# Substitutions in a minibinder against a short-chain dehydrogenase/reductase

The target is a short-chain dehydrogenase/reductase (SDR) from Pseudomonadota, or possibly one domain of it.

Target sequence: MAQKQVWIITGASRGLGVHLAKAALASGHTVVATGRDPKRVEAAIGPHADLISLALDITKPEDAEVVAASTISTVGHIDVLINNTGNFYAGFFEELSQEQMRRQIETLLFGPINVTRAVLPALRKQRSGRVITVSSTAGIVGGIDAVEAFEAKAKLLLDQANAHRALSCSLAHDE

Starting binder sequence: GKKIDLPPVDFDDDDDDENLLELYERALIWAPGKLMSSEGSEGPIVIFEMTADGEVDELDLEELFEIIKNPPN

A model of the two together, with the target as the first chain:
């Protein structure tokens, strides 16, 4: 008989996230289901004794830390994180403004990173568990040049963010 | 699942959290490229997993639901 596990699922207020949460509950797991509005999360999934609905804006690292800490405090451990909150809009990539691209990168790149960063210490302390990530597109898919531009921009932004954390928060950068 | 070919990360037992996060970041950048390619995905979705010991594999949706039903140790 499989052991009851603790699953955190982001993007659980609609679409695939709801189906993943329902399947995990049906398999006997405790599910911490998250979205920006926990009432919409619970309404979409339906009430369940093993369902915990929490608010999470994945673009805010402190929200992710609160969710991970609340899960550990309430249930004791984390077995699986599913990052399922982003749709990649590849079809308009070369037409996106800088601001639109930044917002997409915040949600699709930094969002899952924030949640993973918050959860990894628990998984490493336990020496067990996994992070599962669903990457999807909701729109028109661009050409290979759009993919290369996204990858180059994402790597640049990640390198800048990692250097900033290593040096000091007192060094201001254009955000 | 199918192992993903990613740039190597130098693992050090004392820095495992930072090394795992870097590995995760590399996988996360890889996934949009896979979505845009005709070779890797039969639909508009790419799924990957990273274990606590740094194994990174691509999954399909059937494998994901199987992991839900019968989680690996």
């Amino acid at each position: 008989m499989a052991q009851k596990q603790v699953w955190i699922i982001t993007g659980a207020s609609r679409g695939l996230g709801v189906h993943l949460a329902k399947a995990a509950l049906a398999s006997g797991h405790t599910v911490v289901a998250t979205g920006r509005d926990p009432k919409r999360v619970e309404a979409a999934i339906g009430p369940h004794a093993d369902l915990i609905s929490l608010a999470l804006d994945i673009t805010k690292p402190e929200d992710a830390e609160v969710v991970a800490a609340s899960t550990i405090s309430t249930v004791g451990h984390i077995d699986v994180l599913i990052n399922n909150t982003g749709n990649f809009y590849a079809g308009f990539f070369e037409e996106l403004s800088q601001e639109q691209m930044r917002r997409q990168i915040e949600t699709l790149l930094f969002g899952p990173i924030n949640v993973t960063r918050a959860v990894l210490p628990a998984l490493r302390k336990q020496r067990s568990g996994r992070v599962i990530t669903v990457s999807s597109t909701a729109g028109i898919v661009g050409g290979i040049d759009a993919v290369e531009a996204f990858e180059a921009k994402a790597k640049l932004l990640l390198d800048q963010a990692n250097a900033h954390r290593a040096l000091s928060c007192s060094l201001a950068h254009d955000e | 699942g199918k192992k993903i070919d990613l740039p190597p990360v130098d693992f050090d037992d004392d820095d495992d959290d930072e090394n795992l996060l870097e590995l995760y970041e590399r996988a996360l950048i890889w996934a949009p490229g896979k979505l845009m390619s005709s070779e890797g995905s039969e639909g508009p979705i790419v799924i990957f997993e990273m274990t606590a010991d740094g194994e990174v594999d691509e999954l399909d949706l059937e494998e994901l639901f199987e992991i839900i039903k019968n989680p690996p140790n």

Every structure here is modelled, and every effect on binding is a prediction rather than a measurement.

1. What happens if the binder's loop residue Ala52 goes to Lys? Predicted binding is essentially unchanged. Lysine keeps alanine's backbone hydrogen bonds to the target's Arg124 and Gly129, stays against Ser128, and exchanges contact with Leu123 for Arg127. The binder's Met50 and Thr51 also give up some packing. The backbone may do most of the work here. The starting design remains the template, meaning the best design so far, on which each mutant is built and against which it is judged.

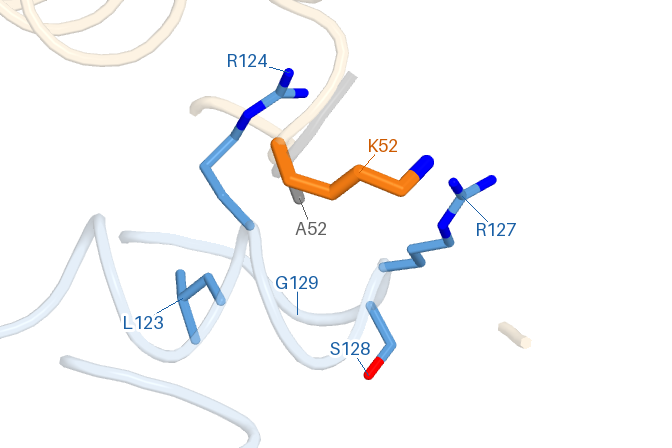
Ala52 to Lys, with the old side chain in gray, the new one in orange and the target's Leu123, Arg124, Arg127, Ser128 and Gly129 in blue. Throughout, dashed lines are the polar contacts of just the one model drawn; only those that persist from model to model count as bonds in the text.

2. How does Glu49 to Ala, in the binder's strand, fare? Computed binding stays about level. Glutamate forms a salt bridge with the target's Arg130 and rests against Ile132, whereas alanine only grazes Val131 and Ile132. The salt bridge therefore seems dispensable in this design, perhaps because backbone hydrogen bonds on either side already hold the strand to the target. The template keeps Glu49.

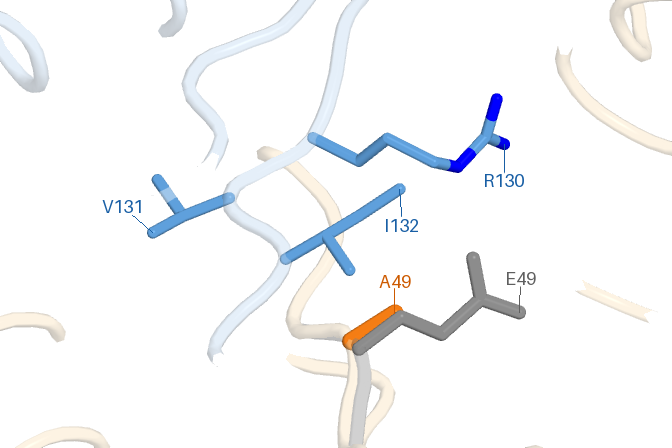
Glu49 to Ala beside the target's Arg130, Val131 and Ile132.

3. What does Asp16 to Tyr do in the binder's first helix? Predicted binding is improved. Tyrosine gives up aspartate's salt bridge with the target's Arg124 but still lies against that residue, and an aromatic ring is a good partner for arginine's flat, charged end. The preceding binder loop also engages: Phe11 makes a backbone hydrogen bond to Arg124 and touches Arg127, while Asp12 forms a salt bridge with Arg127. These gains plausibly outweigh the packing lost by the binder's Asp17, Leu20 and Met50. This mutant becomes the template.

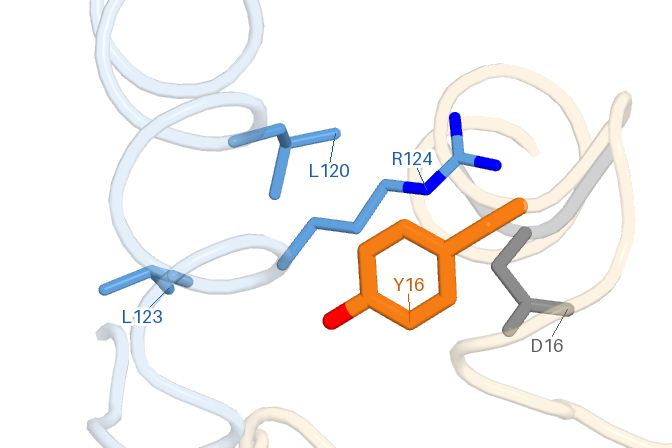
Asp16 to Tyr near the target's Leu120, Leu123 and Arg124.

4. With Tyr16 in place, what comes of Ala52 to Lys? This time computed binding goes down. Lysine again trades the target's Leu123 for Arg127, keeping Ser128 and the backbone bond to Gly129. Elsewhere, the binder's Met36 gains contact with the target's Phe88, and the binder's Tyr24 loses Ile113. Since Arg127 now pairs with the binder's Asp12, another positive charge nearby may be less welcome than before. Ala52 stays.

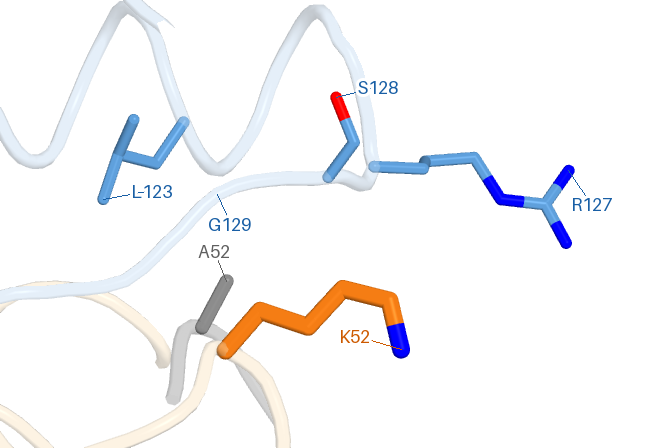
Ala52 to Lys among the target's Leu123, Arg127, Ser128 and Gly129.

5. Suppose Ile45, at the start of the binder's strand, changes to Asn: what follows? The modelled interaction is about as strong as before. Isoleucine sits against the target's Val134 and Ser136, while the polar asparagine merely brushes Ser135 and Ser136. The binder's Met36 picks up the target's Phe88. Either that compensates or the isoleucine contributes little, and the template is left as it is.

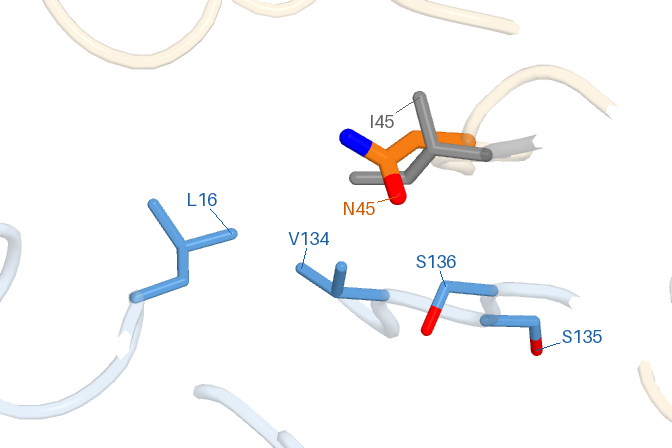
Ile45 to Asn with the target's Leu16, Val134, Ser135 and Ser136.

6. What is the effect of Glu49 to Asp in the binder's strand? Predicted binding is greatly reduced, and the mutant cannot be placed reliably on the target. The template's glutamate contacts the target's Ile132 and forms a salt bridge with Arg130. Aspartate has the same charge, a shorter reach and less liking for strands. Yet alanine was tolerated here in the starting design, so lost contacts alone do not explain so large a fall. Glu49 is retained.

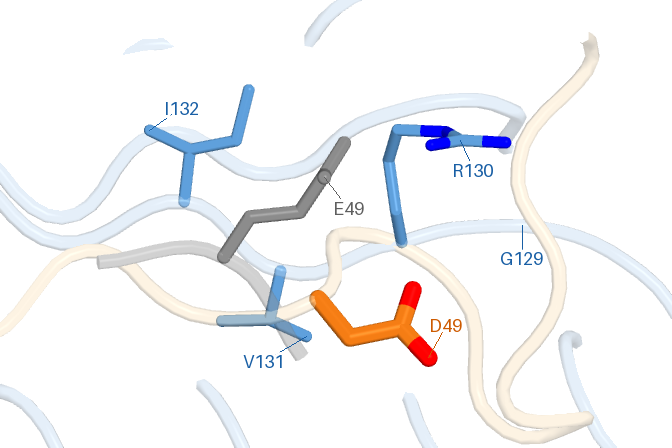
Glu49 to Asp, with the mutant laid onto the template's pose beside the target's Gly129, Arg130, Val131 and Ile132.

7. How about Leu64 to Ala in the binder's second helix? The calculation strongly disfavors it and finds no dependable arrangement for the complex. In the template, leucine spans the target's Leu20, in a helix, and Ile132, in a strand. Alanine's lone methyl group would probably leave a hollow between these hydrophobic side chains and loosen the helix's hold. The template keeps Leu64.

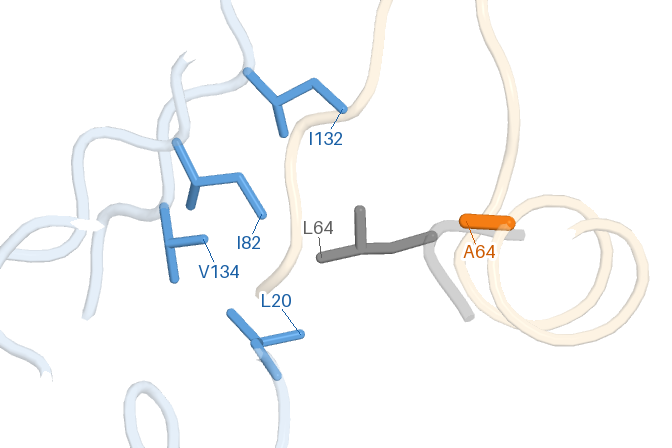
Leu64 to Ala, with the mutant laid onto the template's pose among the target's Leu20, Ile82, Ile132 and Val134.

8. What does the calculation make of Met36 to Ser, in the binder's first helix? Computed binding hardly moves. Methionine touches the target's Val141 and Val147, while the short, polar serine finds no lasting partner. The binder's Pro32 and Leu35 lose the target's Phe88 and Ser136 respectively, and the binder's Thr51 regains Arg130. Methionine's packing therefore looks peripheral, but with nothing to gain, Met36 stays.

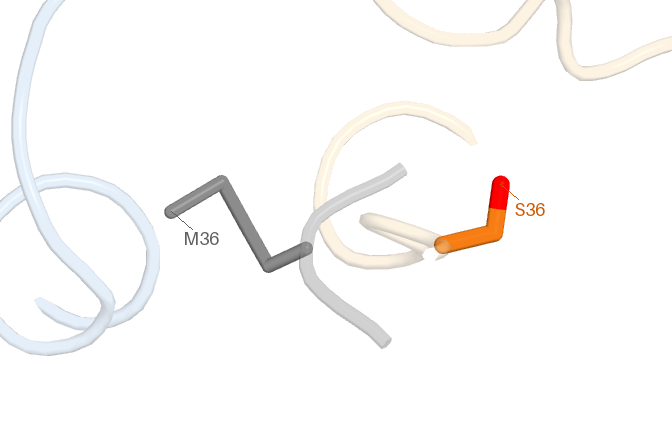
Met36 to Ser, with the old binder laid onto the new pose and no target residue close enough to be drawn.

9. Where does Tyr24 to Gln, also in the first helix, lead? The modelled interaction gets much weaker, and no trustworthy binding geometry emerges. Tyrosine hydrogen-bonds to the target's Asn83 and Thr133 while nestling among Pro112, Ile113, Thr116 and Val131. Glutamine can form hydrogen bonds too, but it is shorter and has no ring, so it probably cannot both fill this site and reach its polar groups. Tyr24 is kept.

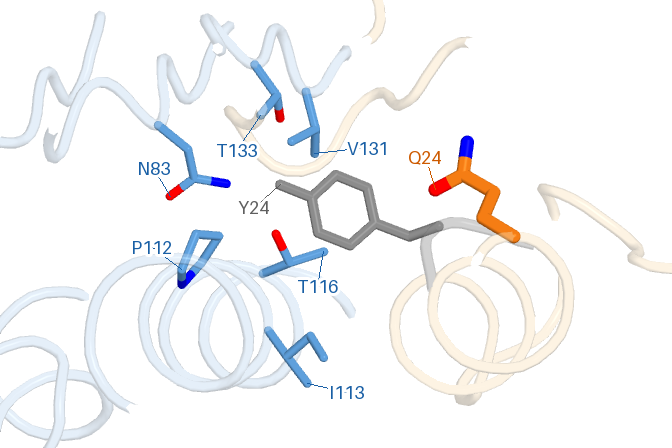
Tyr24 to Gln, with the mutant laid onto the template's pose among the target's Asn83, Pro112, Ile113, Thr116, Val131 and Thr133.

10. What results from Leu59 to Phe, in the loop before the binder's second helix? Predicted binding is reduced. Leucine hardly reaches the target's Ile132, whereas phenylalanine settles against it, and the binder's Glu25 gains a salt bridge with the target's Arg165. However, the binder's Ile45 and Ile67 lose the target's Ser136 and Trp7 respectively. The bulkier ring may make its contact at the expense of the surrounding fit. Leu59 remains.

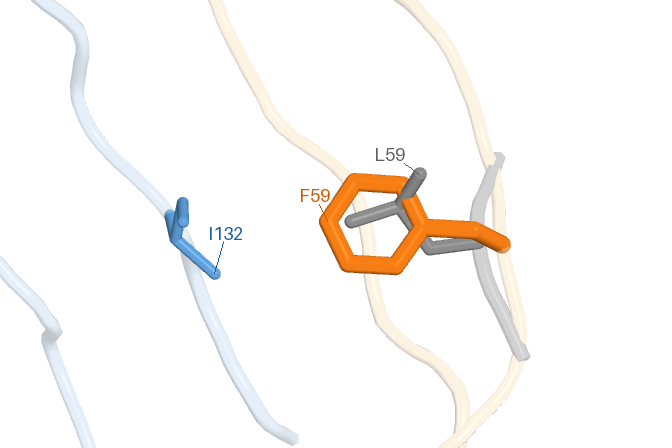
Leu59 to Phe next to the target's Ile132.

11. And what of the binder's Tyr24 to Lys? Computed binding drops sharply, with no convincing placement on the target. Lysine is long, but it lacks the flat ring that lies against the target's Pro112, Ile113 and Val131, and it would bring a charge to where tyrosine bonds with Asn83 and Thr133. Together with the glutamine mutant, this suggests that a flexible polar side chain cannot stand in for the ring and its hydroxyl. The template keeps Tyr24.

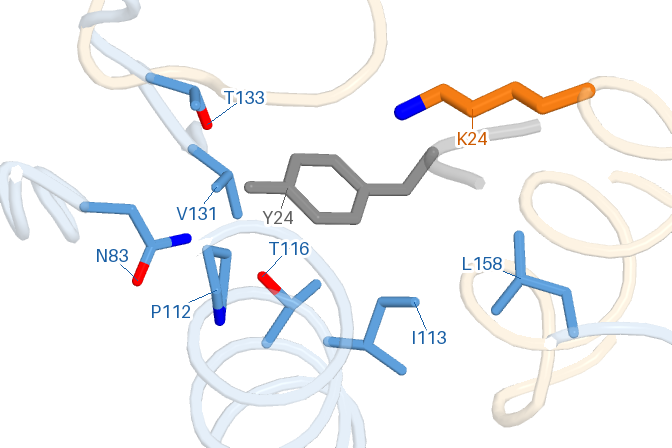
Tyr24 to Lys, with the mutant laid onto the template's pose among the target's Asn83, Pro112, Ile113, Thr116, Val131, Thr133 and Leu158.

12. How does the complex respond to Pro44 to Leu, just before the binder's strand? Predicted binding is much the same. Both residues make a backbone hydrogen bond with the target's Thr137, and leucine adds some packing against it. That backbone bond evidently does not need proline, and the extra contact seems worth little. The substitution is not carried forward.

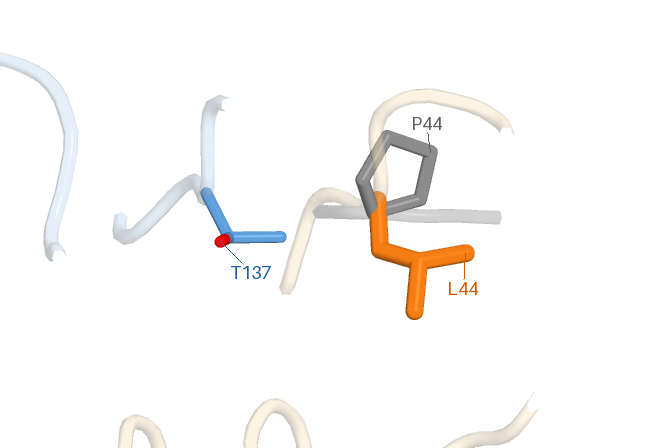
Pro44 to Leu next to the target's Thr137.

13. What follows from Pro32 to Phe in the binder's first helix? The modelled interaction gets stronger. Proline touches the target's Phe88 and Phe150, while phenylalanine keeps Phe150 and extends to Leu108, Leu109 and Ser135. The binder's Met36 takes over Phe88 and its Thr51 meets Arg130, though its Ile45 and Glu49 lose some packing. The large ring probably fills a hydrophobic recess that proline leaves open, and removing proline may also steady the helix. This mutant, carrying Tyr16 and Phe32, becomes the template.

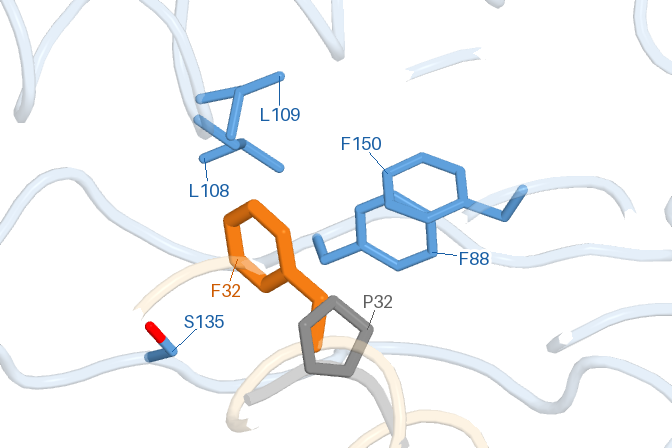
Pro32 to Phe among the target's Phe88, Leu108, Leu109, Ser135 and Phe150.

14. What happens when the binder's Leu20, in the same helix, goes to Gly? The substitution is disfavored by the calculation. Leucine lies against the target's Leu120, which glycine scarcely reaches. The binder's Glu25, Phe32 and Met36 lose the target's Leu158, Phe150 and Phe88 respectively, while binder residues 44, 45 and 47 gain contacts around Ala146 and Phe150. Removing a hydrophobic side chain and making the helix more flexible may let it shift out of its best fit. Leu20 stays.

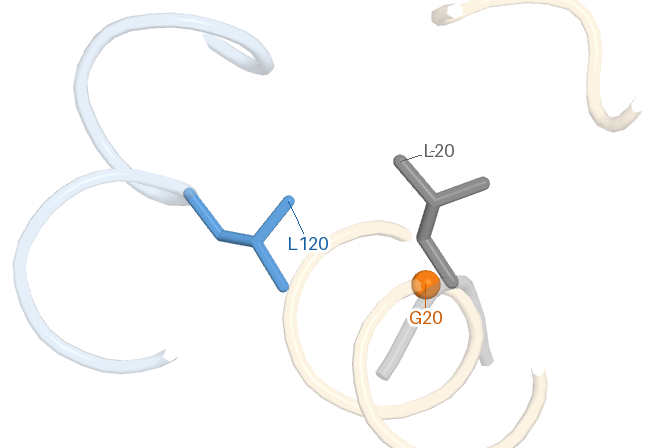
Leu20 to Gly, with the old binder laid onto the new pose beside the target's Leu120.

15. With Phe32 present, how does the binder's Glu49 to Asp turn out? Predicted binding is roughly unchanged. Aspartate keeps the salt bridge with the target's Arg130 and the contact with Ile132, and it also lies against Arg130. The binder's Met50 gains packing with the target's Val131, while the binder's Phe32 loses Ser135. The large fall seen earlier is thus not inherent to aspartate, and Phe32 may anchor the complex well enough to absorb the change. The template keeps Glu49.

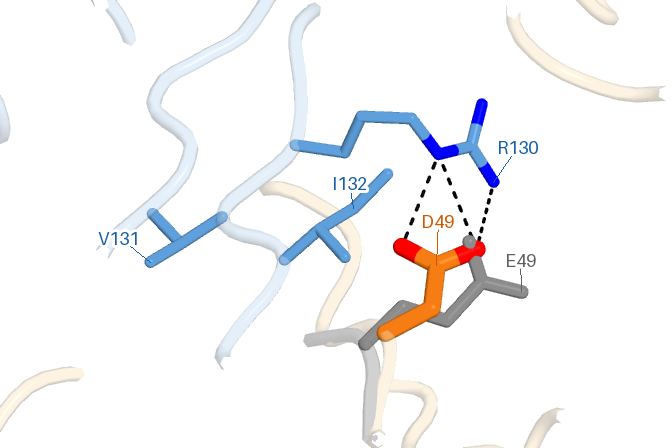
Glu49 to Asp, with the old binder laid onto the new pose beside the target's Arg130, Val131 and Ile132.

The best design overall carries Asp16 to Tyr and Pro32 to Phe. Its predicted binding is greatly improved over the start, and its interface is modelled with confidence.

Final binder sequence: GKKIDLPPVDFDDDDYDENLLELYERALIWAFGKLMSSEGSEGPIVIFEMTADGEVDELDLEELFEIIKNPPN

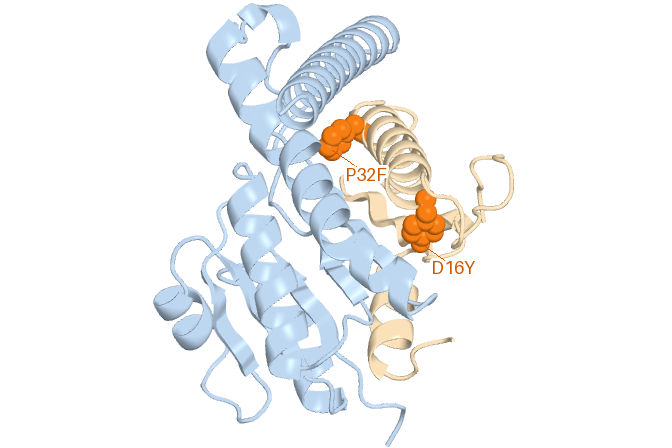
The whole final complex, with the target in pale blue, the binder in pale orange and the substituted side chains Tyr16 and Phe32 as orange spheres.

So what does this target want from a binder? The predictions favor a first helix that presents large side chains: tyrosine at 24 for the partly polar site by the target's Asn83 and Thr133, phenylalanine at 32 for the hydrophobic patch of Leu108, Leu109 and Phe150, tyrosine at 16 against Arg124, and leucine at 20 against Leu120. In the second helix, they favor a full-sized hydrophobic residue at 64, bridging the target's Leu20 and Ile132.

Between the helices, the modelled binder pairs its backbone with the target from Gly129 to Thr137. Side chains seem to matter less along this stretch, since binder positions 44, 45 and 49 each tolerate a substitution, as does 36 in the first helix. The predictions argue against glutamine or lysine at 24, very small residues at 20 and 64, and phenylalanine at 59. Aspartate at 49 and lysine at 52 are each neutral in one template and costly in another, so the calculation favors keeping glutamate and alanine there.